The starting design was a 72-residue minibinder whose three helices lay against a largely nonpolar surface of coronamic acid synthetase from Pseudomonadota. Every structure and outcome here was computed, and none was checked by experiment.

Target sequence: MTEQVFRSIDHVAYATRDAARAAAFYEALGFEKIVDAQPIEAFGVHITKLRSPVGEIVELVEPFRDNSVVSRLLLDVEACLYHVAFRVDDMTLAGQALRAQGALTITEPMDIPYPATPAHRTMKASHMYHPSIGLFEITG

Starting binder: MTKEELEELLEEIKEEIKKEIKEHFAENGFDDFQDEDAVDLIIDFGLNFYGSESVDAAERFLENVREQRRER

Predicted starting complex, target first:
Amino acid sequence: MTEQVFRSIDHVAYATRDAARAAAFYEALGFEKIVDAQPIEAFGVHITKLRSPVGEIVELVEPFRDNSVVSRLLLDVEACLYHVAFRVDDMTLAGQALRAQGALTITEPMDIPYPATPAHRTMKASHMYHPSIGLFEITG
Amino acid sequence: MTKEELEELLEEIKEEIKKEIKEHFAENGFDDFQDEDAVDLIIDFGLNFYGSESVDAAERFLENVREQRRER
């Protein structure tokens, strides 16, 4: 086993048909919106991120086209838990280690152009699947 | 190639991707993996990443899965 790859849980992601309404729910609980409906054209979605008072992040993933990465998930529901994202130090080494554990890399690390803020920086993302976990993300 | 021929080829490549994904997981200890909804989700995600639901995107994603199988 290589040295520790995982550093923390970066965020929990939900797929939702209505990110604005979902965001309002979290804001009423004291979360702060740190990314607001950022379009990610490759995935066909807007990404909204909210941070709790203690730094935990919820990500809301809203489709803007019929064939987005979350459209199948939302066929019969308004929202659902989508994935957990793990913060890693090295995306290449993390991907290799996770594949050695049986995961499949779906998407190679991709730069996500989030606006830079004191609370959130531009990061790479890679989505993966493990039969015992489901869909998950690594980010770094 | 006609539109109908391209659509048939796309479906053939998607079926091949499904087989490769299942074989990848079987090689990693999940030889009874039969979750078709998961396979469909993985393919939707992969095709979106490589550009669209097209023959070119499907061929690129297929090679990605095959490369991962060869890494092992």

Helix 1 and the following loop covered the target's Leu104, Tyr129 and Pro131. Helix 2 set Phe45 in a pocket formed by target Phe43, Val69, Ile106, Thr107, His127 and Leu135, while Asp44 paired with target Arg72. Helix 3 added polar contacts, including a salt bridge from Glu71 to target Arg99. Each mutant was built on the best design so far, the parent, and compared with it.

The mutant p.Ala38Met/p.Phe45Trp/p.Asn48Tyr/p.Arg72His was predicted to bind more weakly than the parent. Trp45 reached the target's Tyr82 but lost Phe43, Thr107 and Leu135, suggesting that the larger ring fitted the pocket poorly. Tyr48 lay along the target's loop from Asn67 to Val69, giving up a hydrogen bond to target Arg65.

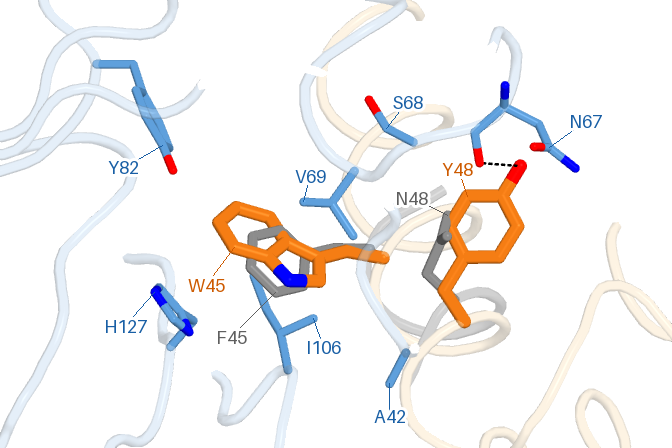
The swaps p.Phe45Trp/p.Asn48Tyr near target Asn67, Val69, Tyr82 and Ile106, with old side chains gray, new ones orange and target residues blue. Each close-up shows one of several predicted models, with close polar atoms joined by dashes; the discussion ignores those that don't recur across predictions.

The modelled outcome of p.Phe25Thr/p.Asp40Trp/p.Glu71Asp/p.Arg72Tyr was a much less stable complex. In helix 1, Thr25 hydrogen-bonded to target Tyr129 but offered little nonpolar surface, and both it and Ile21 lost target Leu104. The shorter Asp71 no longer paired with target Arg99. Either loss may have contributed.

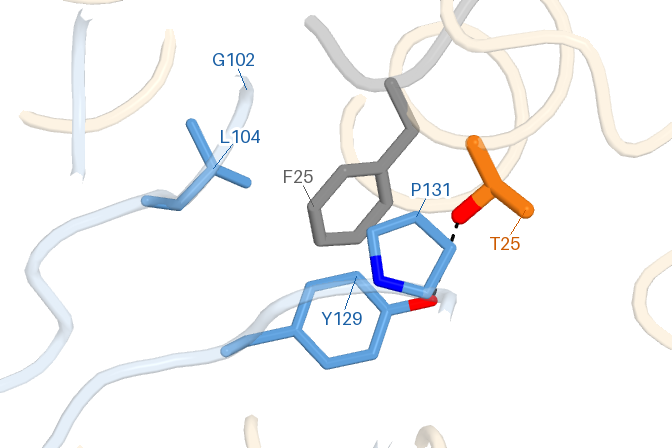
The swap p.Phe25Thr beside target Leu104, Tyr129 and Pro131.

Benchmarked against the parent, p.Phe30Met/p.Ala38Thr/p.Phe45Glu/p.Glu71Arg ranked far lower for predicted binding. Glu45 only grazed target Ile106 and Leu135, leaving a charge where a ring had filled a mostly nonpolar pocket, which was probably costly. Arg71 found target Glu108 but also brought a like charge close to target Arg99.

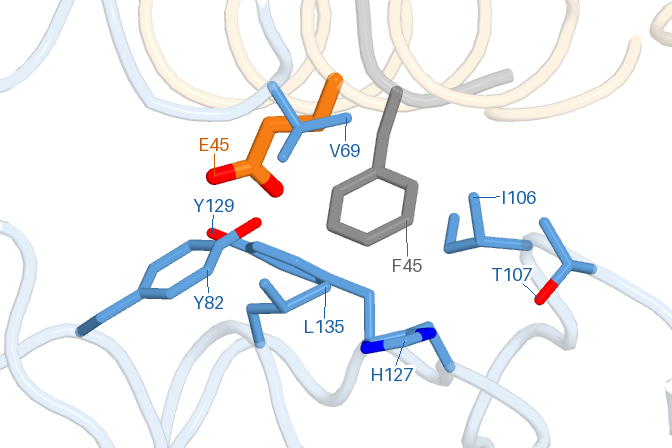
The swap p.Phe45Glu among target Val69, Ile106, His127 and Leu135.

Predicted affinity improved after p.Glu23Leu/p.His24Tyr/p.Leu41Phe/p.Phe49Ser, and this mutant became the parent. Phe41 in helix 2 spread across target Arg72, Leu73 and Leu135, where leucine had met only Leu73. Tyr24 kept the hydrogen bond to the backbone of target Ala103 and added packing there. These broader contacts may have outweighed the loss of Asp44's salt bridge and the retreat of Ser49, which retained only target Phe43. Leu23 stayed off the interface.

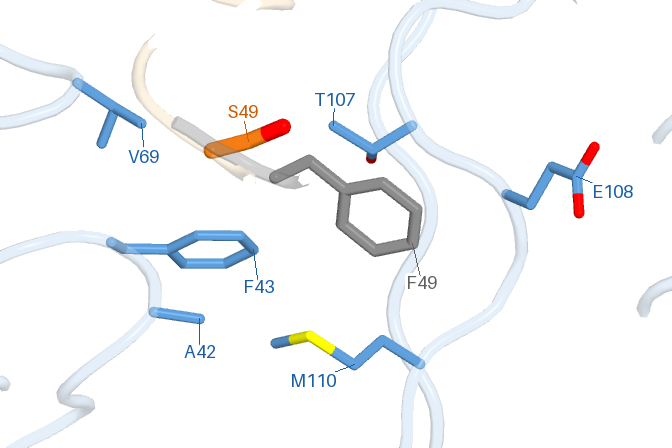
The swap p.Phe49Ser near target Phe43, Thr107, Glu108 and Met110.

With p.Phe45Tyr/p.Glu53Val/p.Phe61Tyr/p.Glu67Asp, the binder was expected to hold the target far less tightly. Tyr45 kept the pocket contacts and added hydrogen bonds to target Tyr82 and His127, while Tyr61 in helix 3 stayed on target Ile106. Asn64 lost its bond to that residue's backbone, but the contacts did not explain so large a drop.

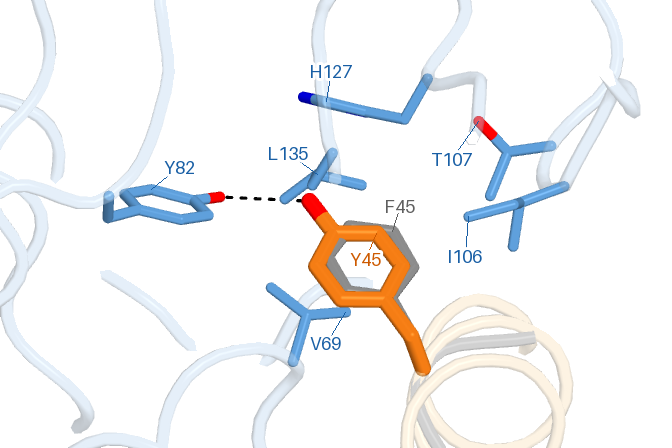
The swap p.Phe45Tyr among target Tyr82, Ile106 and His127.

The computed effect of p.Phe33Ile/p.Ala38Thr/p.Phe41Leu/p.Phe45Tyr was reduced target engagement. Leu41 gave up target Arg72 and Leu135, while Ile33 and Thr38 kept their predecessors' partners. Tyr45 again made its extra hydrogen bonds, so these did not guarantee a gain, though no single swap could be blamed.

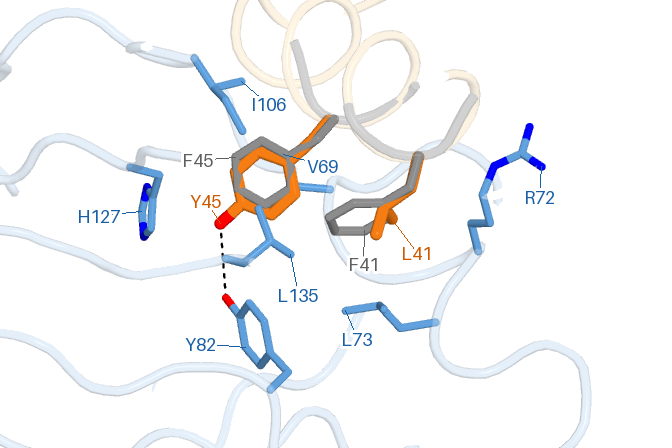
The swaps p.Phe45Tyr/p.Phe41Leu near target Arg72, Leu73, Tyr82 and His127.

Against the parent, p.Tyr24Glu/p.Phe41Met/p.Gly46Leu/p.Asn48Gln was weaker in the prediction. Glu24 lost target Ala103 and only brushed Leu104, a nonpolar neighbour ill suited to a carboxylate. Met41 moved from target Arg72 and Leu73 toward Tyr129. New contacts from Leu46 to target Ile106, and from Gln48 to target Arg65, apparently did not compensate.

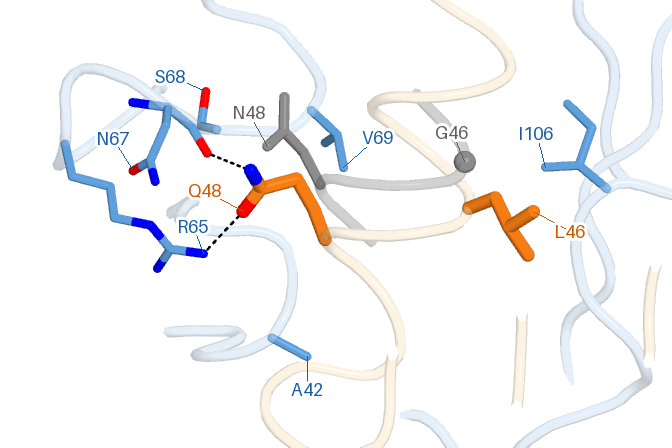
The swaps p.Asn48Gln/p.Gly46Leu near target Arg65, Asn67 and Ile106.

The swaps p.Phe25Leu/p.Phe41Leu/p.Ile42Met/p.Phe45Ile left the modelled complex about as stable as before. Ile45 retained most of the pocket, and Met42 still met target Ile106 and Tyr129. Leu25 and Leu41 covered less than the rings had, but Asp44 regained its salt bridge to target Arg72. Aliphatic side chains evidently could serve at these positions, at least in this combination.

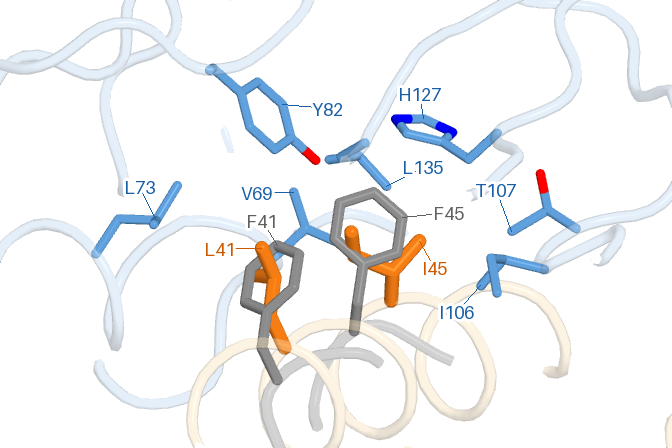
The swaps p.Phe45Ile/p.Phe41Leu near target Leu73, Tyr82, Ile106 and Leu135.

Set beside the parent, p.Tyr24Asp/p.Asp44Glu/p.Asn48Pro/p.Glu67Leu ranked lower for predicted binding. Asp24 lost target Ala103, as glutamate had. Pro48 left target Asn67, and Gly51 lost its backbone bonds to target Ala42 and Arg65, perhaps because proline distorted the end of helix 2. A salt bridge from Glu44 to target Arg72 was not enough.

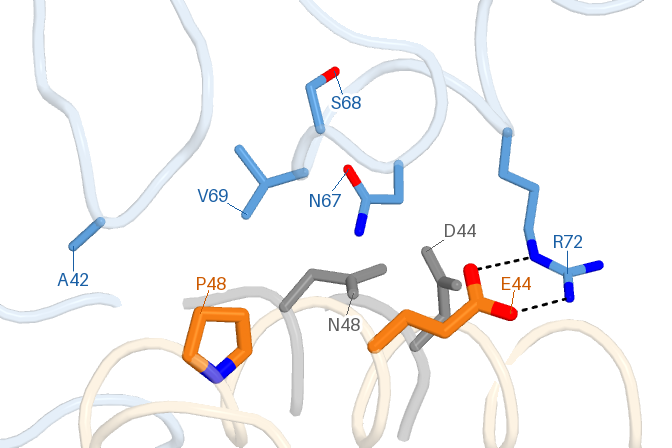
The swaps p.Asn48Pro/p.Asp44Glu near target Ala42, Asn67 and Arg72.

Computed affinity fell after p.Phe25Leu/p.Ser52Leu/p.Glu67Leu/p.Glu71Leu. Leu25 again kept only target Pro131, and the other new leucines found no firm partner. Since Leu25 had been tolerated earlier, the loss of Glu71's salt bridge to target Arg99 was a plausible cause.

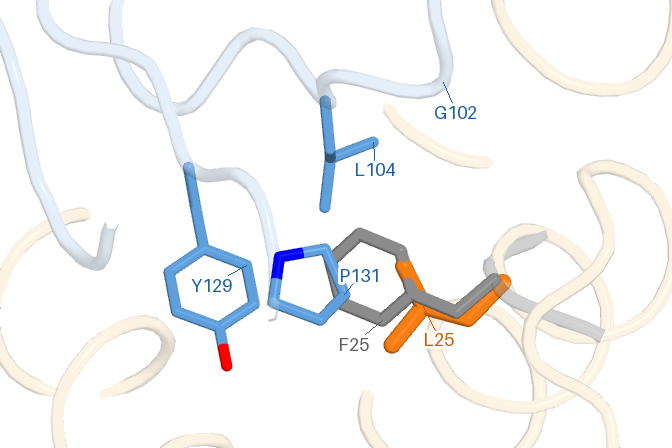
The swap p.Phe25Leu beside target Leu104, Tyr129 and Pro131.

According to the model, p.Phe30Thr/p.Phe45Val/p.Phe61Tyr/p.Asn64Leu left the binder holding the target much less tightly. Val45 reached only target Ile106 and His127, probably underfilling the pocket. Thr30 in the loop lost target His130, and Leu64 could not replace asparagine's hydrogen bond to the backbone of target Ile106.

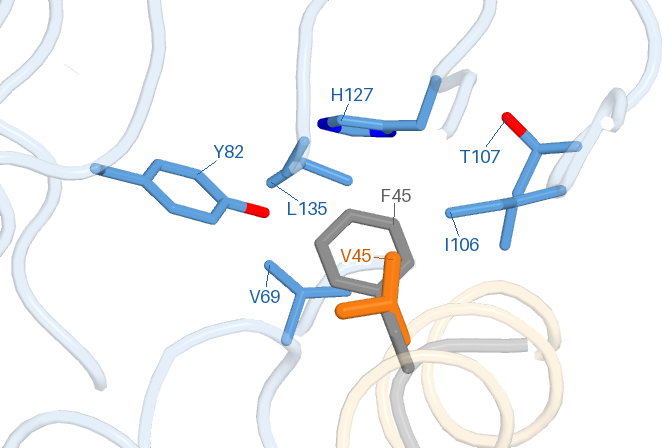
The swap p.Phe45Val among target Val69, Tyr82, Ile106 and His127.

The predicted effect of p.Ile21Glu/p.Tyr24Arg/p.Phe25Met/p.Phe33Tyr was poorer engagement. Glu21 nearly let go of target Leu104, and Met25 lost both Leu104 and Tyr129. Arg24 hydrogen-bonded to the backbone of target Gly102 and Ala103, and Tyr33 to target Tyr129, but these bonds seemed a poor exchange for helix 1's nonpolar cover.

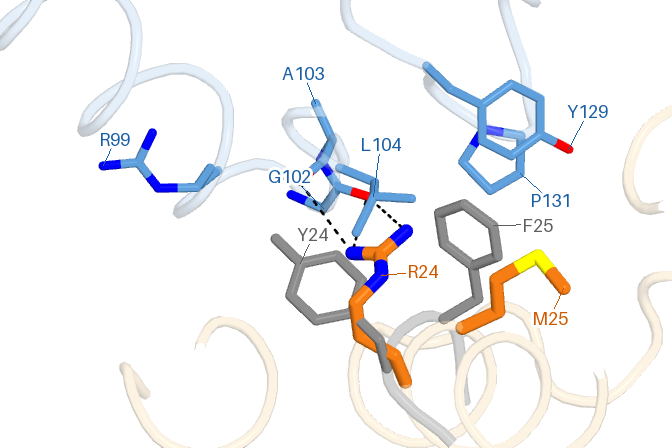
The swaps p.Tyr24Arg/p.Phe25Met near target Gly102, Ala103, Leu104 and Pro131.

Next to the parent, p.Ile21Trp/p.Ile42Val/p.Phe45Leu/p.Gly46Phe was computed to be far weaker. Phe46 took over much of the pocket, while Leu45 was left with target Val69 and Leu73. Ala38 lost target Tyr129 and Phe41 lost target Leu135, suggesting that helix 2 had shifted unfavorably, even though Trp21 gained contacts.

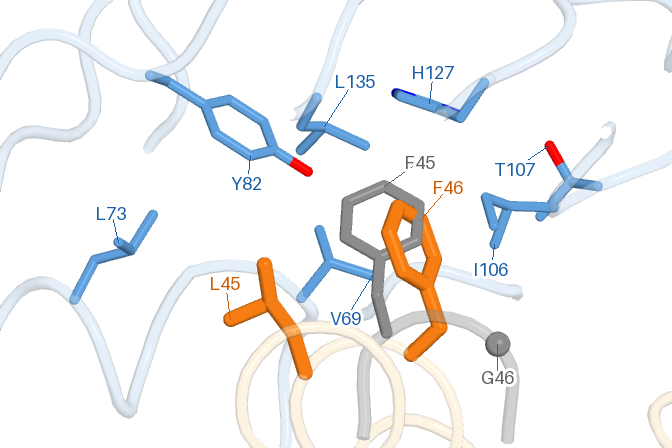
The swaps p.Phe45Leu/p.Gly46Phe among target Val69, Leu73, Ile106 and His127.

In the prediction, p.Phe25Val/p.Phe33Tyr/p.Ala38Leu/p.Gly46Ala destabilized the complex. Val25 lost target Leu104 and Tyr129, and Asn64 lost its bond to the backbone of target Ile106. Leu38 added target Gly134, while Tyr33 and Ala46 changed little. Thinner cover from helix 1 may have mattered, although Leu25 had shed the same contacts in a mutant that matched the parent.

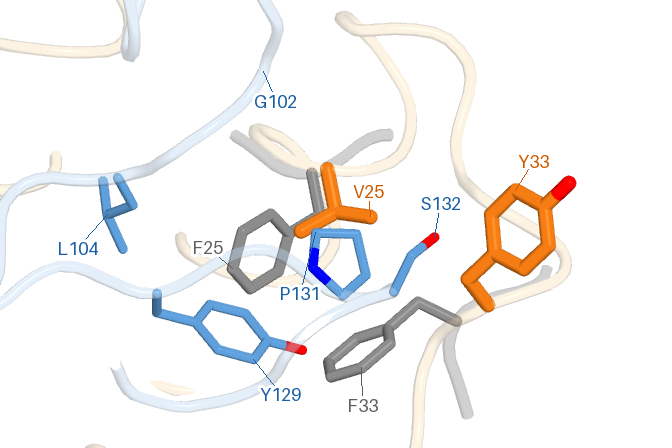
The swaps p.Phe25Val/p.Phe33Tyr beside target Leu104, Tyr129 and Pro131.

Measured only against the parent's model, p.Phe33Val/p.Phe41Tyr/p.Ile42Phe/p.Gly51Tyr ranked far lower for predicted binding. Tyr51 lost the backbone bonds to target Ala42 and Arg65, which may have depended on glycine's flexibility in this loop. Val33 left target Pro131. Tyr41 bonded to the backbone of target Val69 but ceded Leu135 to the bulkier Phe42.

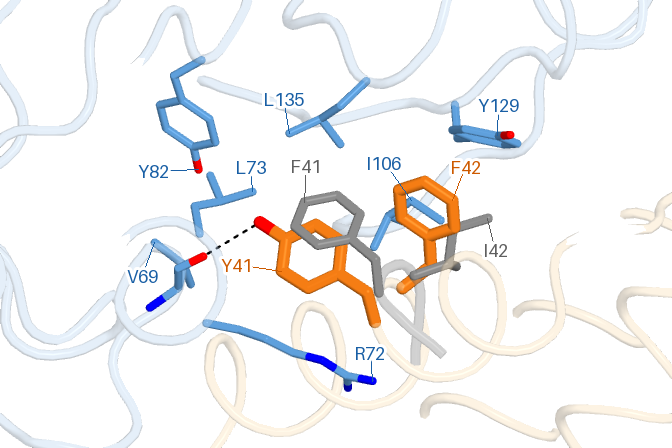
The swaps p.Phe41Tyr/p.Ile42Phe near target Val69, Leu73, Tyr129 and Leu135.

Modelled affinity rose after p.Gly46His/p.Asn48Tyr/p.Ala57Gln/p.Arg72Gln, and this mutant became the parent. His46 hydrogen-bonded to the backbone of target Ile106, which glycine had only skimmed, and binder Gln72 to that of target Arg99. Tyr48 covered target Asn67, Ser68 and Val69, Asp44 regained its salt bridge, and Gln57 made no lasting contact. Satisfying exposed backbone groups while Phe45 stayed seated plausibly helped.

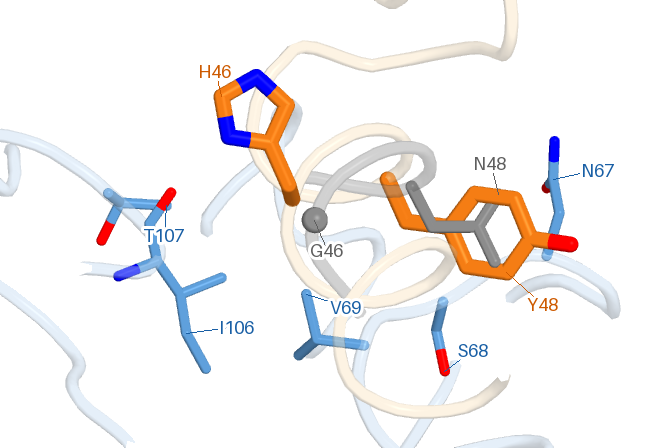
The swaps p.Asn48Tyr/p.Gly46His near target Asn67, Ser68, Val69 and Ile106.

With p.Phe25Tyr/p.Phe41Met/p.Ser49Arg/p.Gln68Glu, much looser binding was expected. Glu68 lost target Thr105, probably because a carboxylate cannot donate a hydrogen bond as the amide can. Met41 again abandoned target Arg72 and Leu73, and Arg49 found no firm hold. Tyr25 kept its packing and added a bond to the backbone of target Tyr129, without rescuing the mutant.

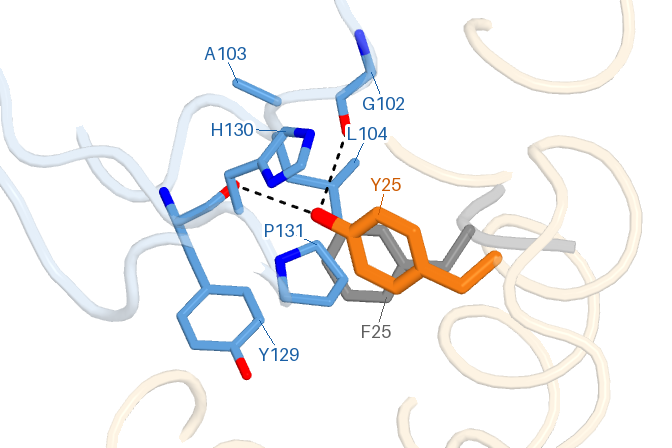
The swap p.Phe25Tyr beside target Leu104, Tyr129 and Pro131.

After p.Tyr24Phe/p.Phe45Tyr/p.Tyr48Asn/p.Gln72Asp, computed engagement was comparable to the parent's. Phe24 kept the packing without the hydrogen bond, Tyr45 bonded to target Tyr82 and His127, and Asn48 to target Arg65 and Asn67. Binder Asp72 lost target Arg99. Tyr48 and Gln72 thus looked replaceable, hinting that His46 mattered in the earlier gain, though no mutant isolated it.

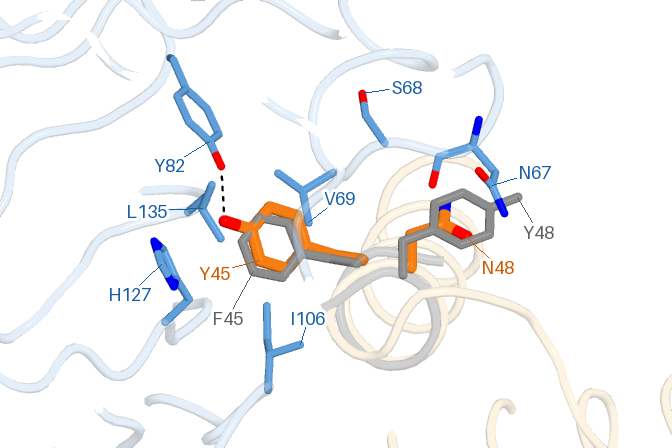
The swaps p.Phe45Tyr/p.Tyr48Asn near target Asn67, Val69, Tyr82 and His127.

The best design carried p.Glu23Leu/p.His24Tyr/p.Leu41Phe/p.Gly46His/p.Asn48Tyr/p.Phe49Ser/p.Ala57Gln/p.Arg72Gln. It was predicted to bind better than the start, with a confidently modelled interface.

Final binder: MTKEELEELLEEIKEEIKKEIKLYFAENGFDDFQDEDAVDFIIDFHLYSYGSESVDQAERFLENVREQRREQ

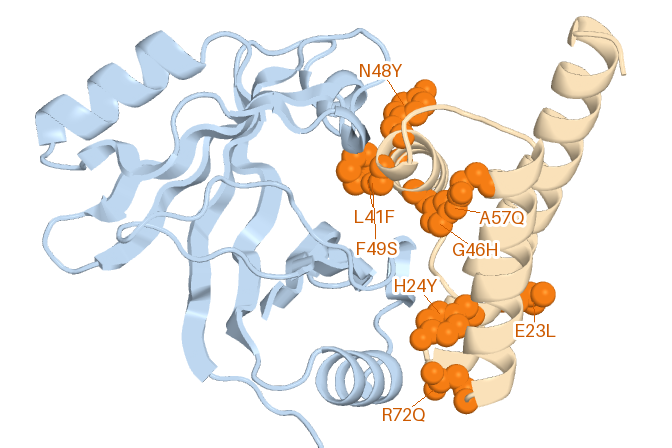
The whole final complex, with the target pale blue, the binder pale orange and side chains that differ from the start as orange spheres.

Because swaps always came in groups, the preferences that emerged were inferences. The predictions favored a nonpolar anchor at binder position 45, filling the pocket around target Val69, Tyr82, Ile106, His127 and Leu135. Phenylalanine served best, isoleucine was tolerated, and tyrosine gave mixed results. Glutamate, valine, leucine and tryptophan appeared only in mutants predicted to be weaker. Phe41 and Ile42 extended this nonpolar core.

Over target Leu104, Tyr129 and Pro131, the predictions favored Ile21, an aromatic ring at binder position 24, and nonpolar bulk at 25, 30 and 33. Around the rim they favored His46 and Gln68 bonding to the target's backbone, Glu71 facing target Arg99, an acid at 44 facing target Arg72, tyrosine or asparagine at 48, a small residue at 49 and glycine at 51. They argued against charges at binder positions 21, 24 and 45, a bulky hydrophobe at 46, proline at 48, and trading nonpolar cover for extra hydrogen bonds.